# Designing a minibinder for the strand edge of YbgC

A methionine sits midway along a β-strand of the acyl-CoA thioester hydrolase YbgC from Gammaproteobacteria. It offers a binder two things at once: a backbone for hydrogen bonding and a flexible, hydrophobic side chain to rest against. Here a 78-residue minibinder is modelled against that strand and its surroundings.

Target sequence: MRTLHPFCWPVRIYYEDTDTGGIVYHANYLKYFERARTELLRSIGVHQHTLFEEHTAFVVRHMDIDFLKGARLDEELTVQTTVPEVRRATLTFCQDLVNSEGDVLCRATVKVACVDSEKMKPKSIPKSIQSEILSER

Starting binder sequence: RRRRLVAIALVPPRGVPARATFDVVGDYLYVTIRARDPDGRLVSARARIPLFDDPDARARVRDLTVGGRDFRVIVYFN

This is the structural model for those sequences.
């Protein structure tokens, strides 16, 4: 049995992502996690056009987030993502935002549900997409 | 056409560790925030944020007080 490695996506921080007047960088963490999930799917062949053609969207149903440590503007950050659970109509992601020293700054468990992208009603993950996700776990 | 929830942001006070849970149930986002107050006690607050009651809204902002400190939840729509 092969050991699964997390999908790693680099995070580039711009001044616009921070506010010197007191807005905490934390506000952008969820955006970085969402982008990393999108890029994980792309990396295994599930592109935006694939989702569009299958009338498929994934929407967040549940998120448990632990904000552990603040990020410094000058740090290189990485989102590490795994997919520990694939069900007929849901995916579960585990995501860590880490710095170059290996500290976990934020940790999330995210459950997404598959919906018809026009009707926004629940549906099963299309077989073609599910096969791609399962083949790469 | 109904707007799609795109992102959720939590803006805690600077340097305050916190844990948050978000659940989408029907047309609402349920938020629970857990943090420690200045005395070290574990405290929480809950909110229910309507997601789709204003079709023109591109964001919803809700402020929550947890342990005497203000947290801001921002929900973004497409």
């Amino acid at each position: 049995m092969r050991t699964l490695h997390p999908f790693c996506w680099p995070v580039r921080i711009y001044y616009e992502d921070t506010d010197t007047g007191g807005i905490v960088y934390h506000a952008n963490y969820l955006k970085y996690f969402e982008r990393a999930r999108t890029e994980l799917l792309r990396s295994i062949g599930v592109h935006q056009h694939t989702l569009f053609e299958e009338h498929t969207a994934f929407v967040v149903r549940h998120m448990d987030i632990d904000f552990l440590k603040g990020a410094r503007l000058d740090e290189e950050l990485t989102v590490q993502t795994t997919v520990p659970e694939v069900r007929r109509a849901t995916l579960t992601f585990c995501q860590d935002l880490v710095n170059s020293e290996g500290d976990v700054l934020c940790r999330a468990t995210v459950k997404v549900a598959c919906v018809d992208s026009e009707k926004m009603k629940p549906k099963s993950i299309p077989k073609s997409i599910q096969s791609e996700i399962l083949s790469e776990r | 056409r109904r707007r799609r929830l795109v992102a959720i942001a939590l803006v805690p006070p600077r340097g305050v560790p916190a844990r948050a849970t978000f659940d989408v149930v029907g047309d609402y986002l349920y938020v629970t925030i857990r943090a420690r107050d200045p005395d070290g006690r574990l405290v929480s607050a809950r909110a229910r944020i309507p997601l789709f009651d204003d079709p023109d809204a591109r964001a919803r902002v809700r402020d929550l007080t947890v342990g005497g400190r203000d947290f801001r939840v921002i929900v973004y729509f497409n």

All structures and binding effects described here are computed predictions, not laboratory measurements.

At the start, the binder's second strand pairs with the target's: binder A18, A20, F22 and V24 make backbone hydrogen bonds with target F67, I65, M63 and R61, respectively. Each design is compared with the parent sequence, the best one so far. Residues belong to the binder unless identified as the target's.

## Design 1: F22D

F22, on the second strand, lays its ring against target M63 and I65. Replacing it with aspartate is predicted to be strongly deleterious, and the parent sequence stays.

No reliable bound structure emerges. Putting a short, charged side chain against two hydrophobic ones probably costs both packing and hydration.

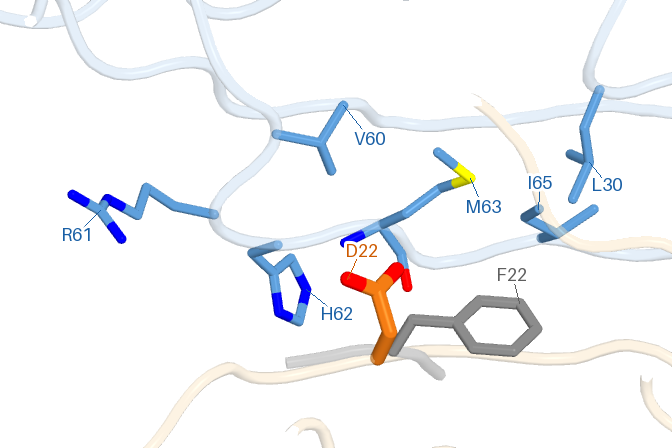
F22D overlaid on the parent pose near target M63 and I65, with the old side chain gray, the new one orange and target residues blue. Each close-up shows one of several predicted models, with close polar atoms joined by dashes; the description keeps to bonds found in a majority of the models.

## Design 2: I8L and Y76Q

I8, on the first strand, rests on target L30, while Y76, on the sixth, has no consistent target contact. The pair is predicted to be neutral and is not kept.

L8 only grazes target L30 and V60, and Q76 stays unengaged. A new hydrogen bond from R14 to the backbone of target G21 may offset the looser packing.

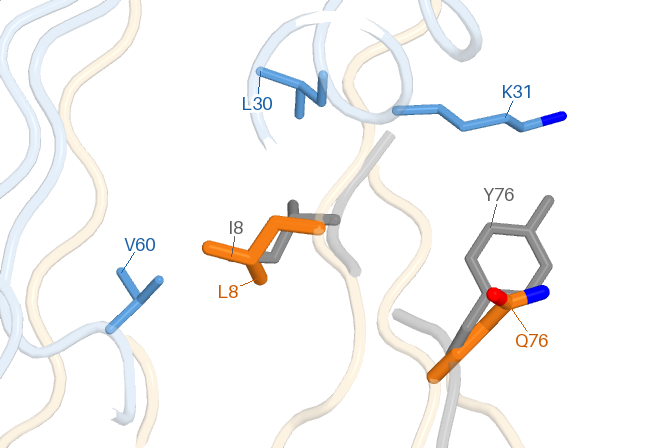
I8L and Y76Q, with target L30, K31 and V60.

## Design 3: F22Y and Y76R

The ring lying on target M63 and I65 gains a hydroxyl, and the unengaged Y76 becomes arginine. Predicted binding is weaker, so neither replacement is retained.

The binder's placement becomes uncertain. A hydroxyl may fit poorly on this hydrophobic patch, though Y76R could contribute.

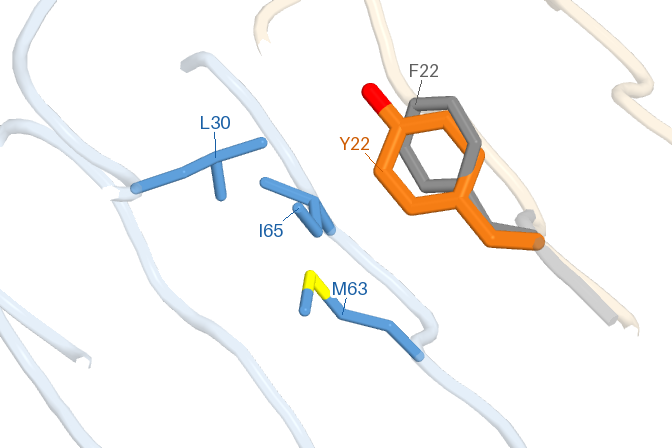
F22Y overlaid on the parent pose, with target L30, M63 and I65.

## Design 4: A7N, R19E and Y76H

A7 brushes target K31 from the first strand, and Y76 has no regular partner. R19, on the second strand, forms a salt bridge with target D64 and leans on target D66. This combination is predicted to be deleterious and is dropped.

There is no dependable pose to inspect. R19E is the natural suspect, since it puts a negative charge beside two aspartates, but it is not tested alone.

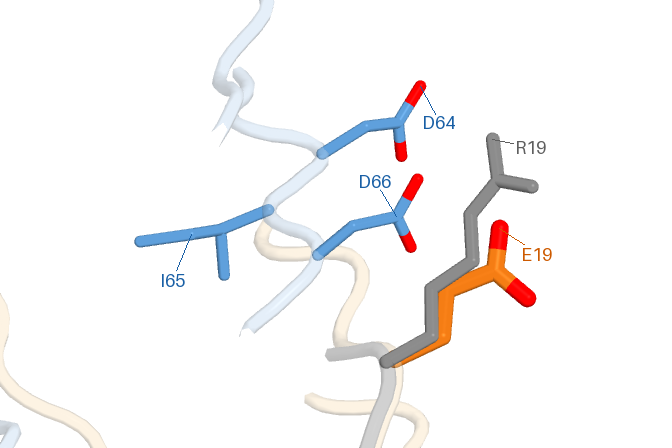
R19E beside target D64, I65 and D66.

## Design 5: A9N and P12V

A9, on the first strand, contacts target A27, and P12, in the following loop, contacts target H26. With both replaced, predicted binding is stronger, making this the parent sequence.

N9 lightly touches target L30 and K31, while V12 settles against target F67. A branched hydrophobic side chain suits that aromatic ring, although either replacement could supply the gain.

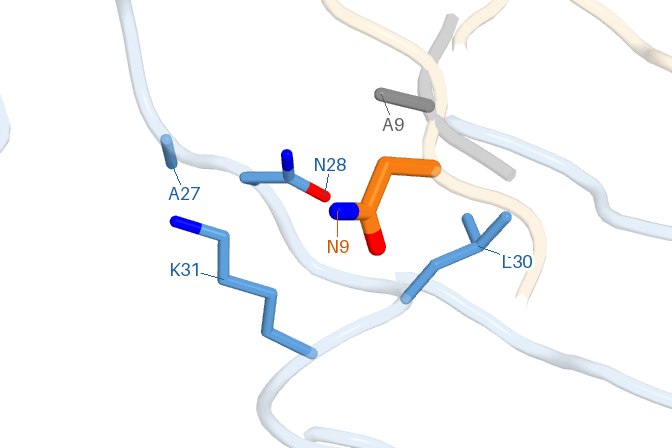
A9N among target A27, N28, L30 and K31.

## Design 6: R14Y, P17A and T21E

In the loop, R14 has no persistent contact and P17 skims target F67 and L68. On the second strand, T21 lies at the fringe of target H62, M63 and D64. Predicted binding is much weaker, and the parent sequence stands.

The complex cannot be modelled with confidence. E21 may repel target D64, and losing proline may loosen the approach to the pairing strand.

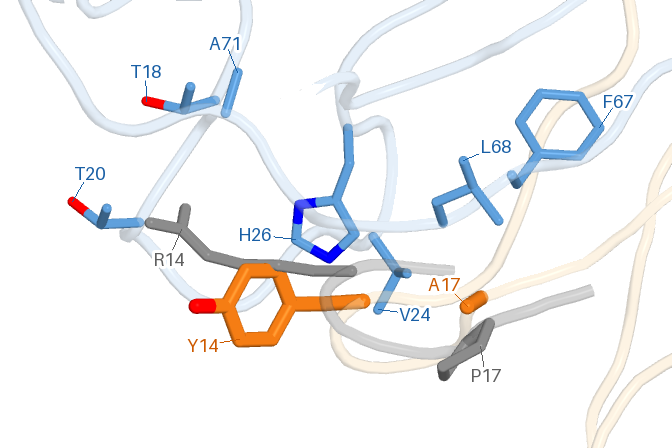
R14Y and P17A overlaid on the parent pose, with target H26, F67 and L68.

## Design 7: R1H, R4P and R14Y

Near the N-terminus, R1 touches target E118 and R4 touches target M120; R14 still lacks a partner. The replacements are predicted to be neutral overall and are set aside.

H1 loses its contact, P4 keeps target M120, and L5 picks up target V60. Y14 meets target V24, Y25 and G70, with a backbone hydrogen bond to target Y25. The contacts do not explain why so much new engagement brings no benefit.

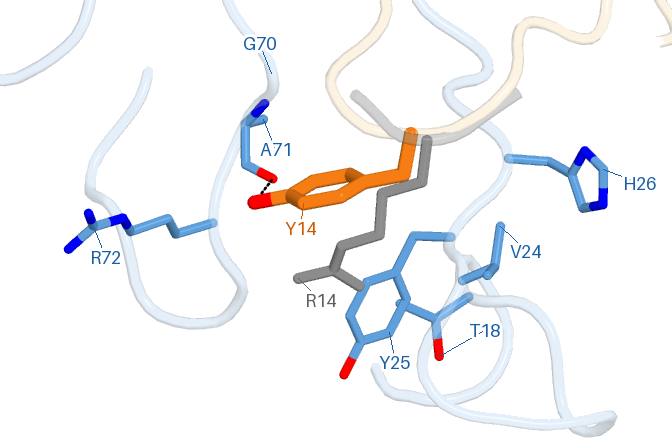
R14Y near target V24, Y25 and G70.

## Design 8: R4L, V6L and R14D

R4 lies against target M120, whereas V6, on the first strand, and R14 make no lasting contact. These replacements are predicted to be beneficial, and all three enter the parent sequence.

L4 reaches target V59 as well as M120, and L6 grazes target E34. D14 touches target I23 but sits near the like-charged target D19. Better hydrophobic packing at position 4 plausibly outweighs that repulsion, though the effects are not separated.

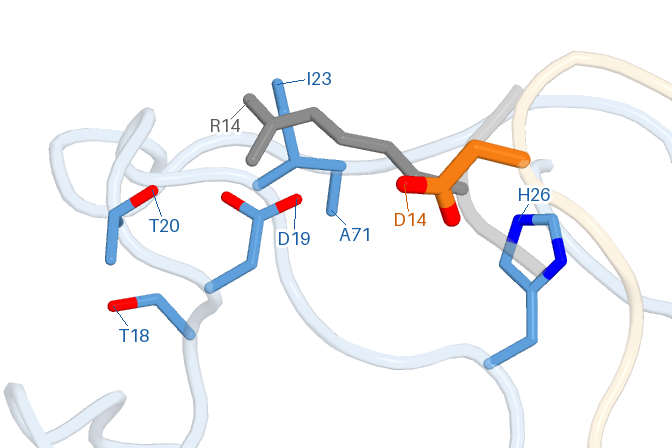
R14D with target D19, I23 and H26.

## Design 9: L5P, T21V and A45S

Loop residue L5 skims target V59 and V60, T21 now hydrogen-bonds to target D64, and A45, on the fourth strand, has no steady partner. Predicted binding strengthens, so all three replacements carry forward.

V21 trades the hydrogen bond for packing against target D64, while contacts at positions 5 and 45 are unchanged. L4 gains target V115, and I8 gains target V60. Valine's preference for strands and proline's rigidity may help position the binder.

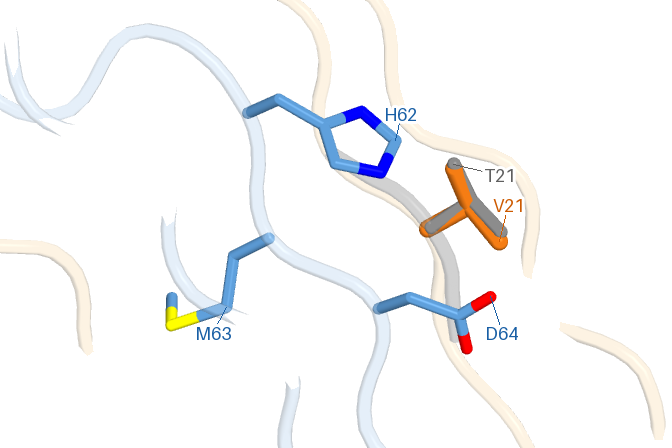
T21V alongside target H62, M63 and D64.

## Design 10: L6M, A18V and V21H

L6 brushes target F58 and V59, A18 pairs with the backbone of target F67, and V21 rests on target D64. The set is predicted to be deleterious and is discarded.

M6 meets target A57, V18 adds packing against target F67, H21 hydrogen-bonds to target D64, and R19 gains a salt bridge with target D66. These favorable-looking contacts leave the loss unexplained.

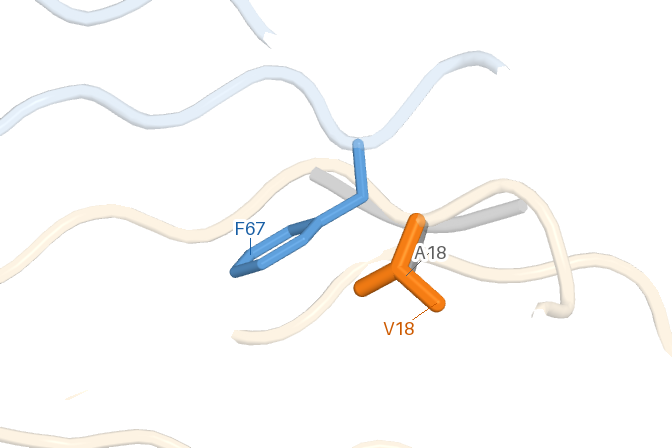
A18V beside target F67.

## Design 11: V11L

V11, on the first strand, sits against target A27. Leucine here is predicted to be neutral, and valine stays.

L11 touches the same alanine, suggesting that its extra carbon finds little more to cover.

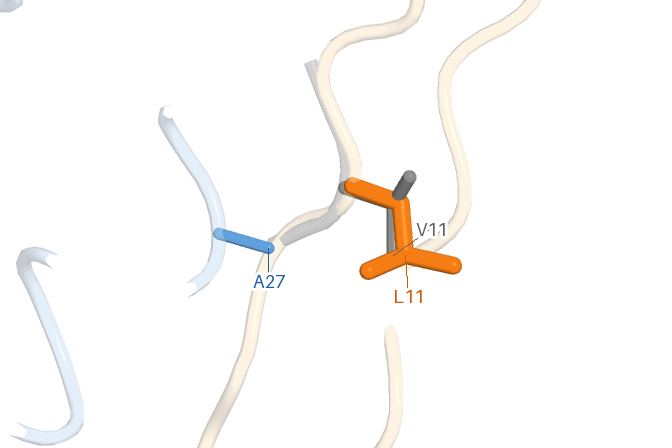
V11L next to target A27.

## Design 12: L6D, A20T and F22L

L6 lightly contacts target F58 and V59. A20 and F22 pair with the backbones of target I65 and M63, and the F22 ring touches both residues. Predicted binding is far weaker, leaving the parent sequence unchanged.

No trustworthy pose results. A charge near hydrophobic residues, crowding at position 20 or altered packing at position 22 could each be responsible.

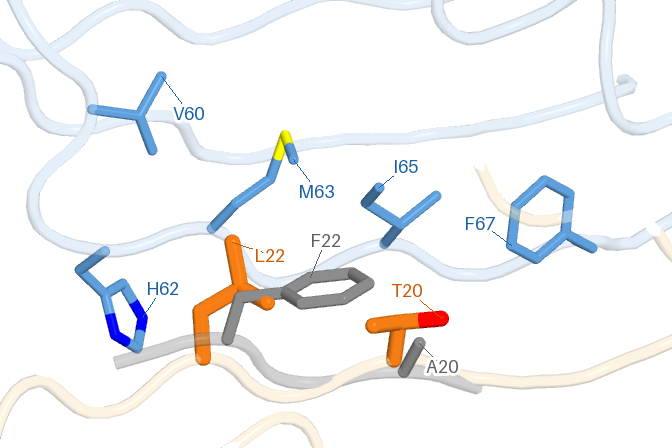
F22L and A20T overlaid on the parent pose, with target M63, I65 and F67.

## Design 13: L4F and D14Q

L4 nestles among target V59, V115 and M120, while D14 sits near the negative charge of target D19. Predicted binding is essentially unchanged, and the pair is not adopted.

Q14 hydrogen-bonds to target D19 and the backbone of target I23. However, F4 lacks the contact with target V115, and V11 loses target A27, so gains and losses may cancel.

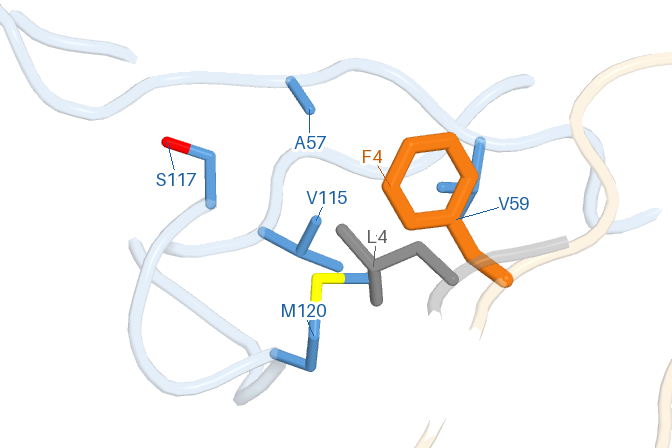
L4F among target V59, V115 and M120.

## Design 14: V12P, D14Y and V21E

V12 touches target H26 and F67, D14 neighbors target D19, and V21 lies on target D64. Together the replacements are predicted to be deleterious, and none is kept.

P12 retains only target F67, Y14 meets target H26, and I8 loses a contact with target M63. E21 places its carboxylate close to target D64, a likely contributor to the decline.

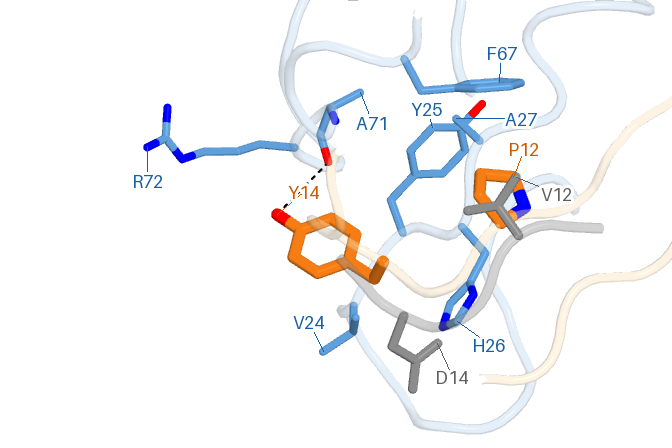
D14Y and V12P, with target Y25, H26 and F67.

## Design 15: V16L, P17I and R19L

In the loop, V16 grazes target H26 and P17 grazes target F67 and L68. R19 holds its salt bridge with target D64. This design is predicted to be strongly deleterious and goes no further.

Its bound arrangement is uncertain. Leucine cannot form the salt bridge, and isoleucine lacks proline's backbone constraint, so either loss may matter.

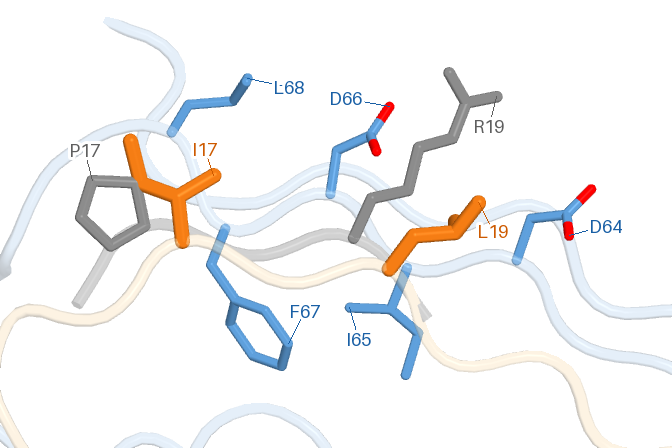
R19L and P17I near target D64, D66, F67 and L68.

## Design 16: F22L

F22 covers target M63 and I65, and hydrogen bonds involving the backbone link it to target H62 and M63. With leucine as the only replacement, predicted binding is stronger, and this becomes the parent sequence.

L22 keeps the hydrogen bonds and the packing against target M63, but gives up target I65. L10 gains target L30, while I8 loses target M63. A smaller hydrophobic side chain may let the binder seat more comfortably. This also points to L6D, A20T or both as the trouble in design 12.

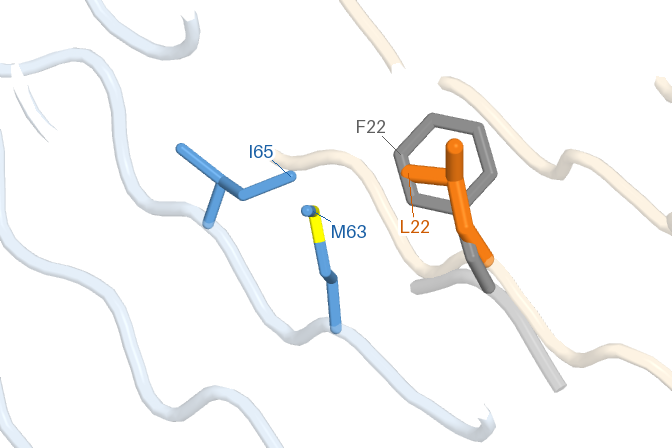
F22L with target M63 and I65.

## Design 17: L22Y

L22, resting on target M63, now becomes tyrosine. Predicted binding is much weaker, so leucine remains.

Y22 preserves the same contacts, but L10 loses target L30 and L4 loses target S117. The bulky, polar-tipped ring may nudge the binder out of place, which would also fit design 3.

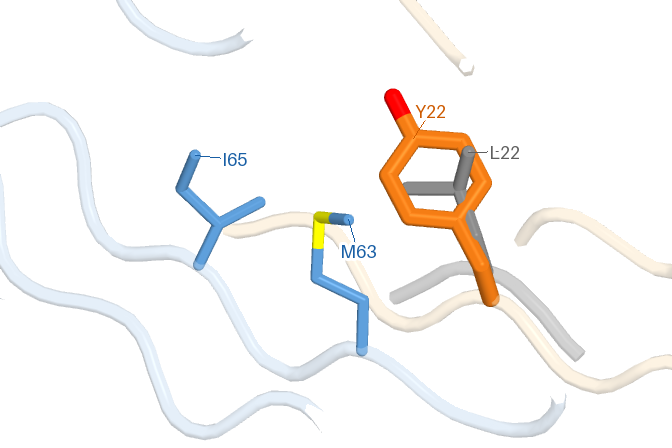
L22Y with target M63 and I65.

## The resulting binder

Design 16 is the best overall, with much stronger predicted binding than the start and a confidently modelled interface. It carries R4L, L5P, V6L, A9N, P12V, R14D, T21V, F22L and A45S.

Final sequence: RRRLPLAINLVVPDGVPARAVLDVVGDYLYVTIRARDPDGRLVSSRARIPLFDDPDARARVRDLTVGGRDFRVIVYFN

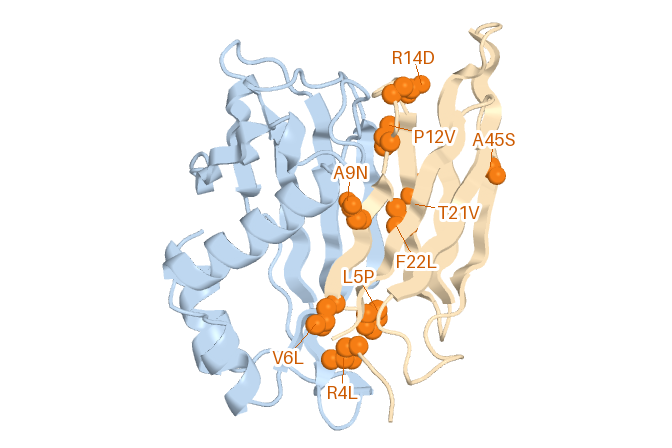
The final complex, with the target pale blue, the binder pale orange and side chains that differ from the start as orange spheres.

## What this target wants

The predictions favor a paired strand, with binder positions 18, 20, 22 and 24 hydrogen-bonded to the backbones of target F67, I65, M63 and R61. The clearest side-chain preference is at position 22, where leucine outperforms phenylalanine, and tyrosine and aspartate fare poorly.

Evidence elsewhere comes mostly from combined replacements. It favors aliphatic side chains around the paired strand: leucine at position 4 against target V59, V115 and M120, and valine at position 12 against target F67. I8 and L10 complete this modelled hydrophobic surface. Beside target D64 and D66, the predictions favor arginine at position 19 and valine at position 21.

They argue against acidic residues at positions 6, 19 and 21, and against removing P17. Extra contacts from position 14 bring no clear predicted gain on this target, so shape and charge along the paired strand appear to deserve attention first.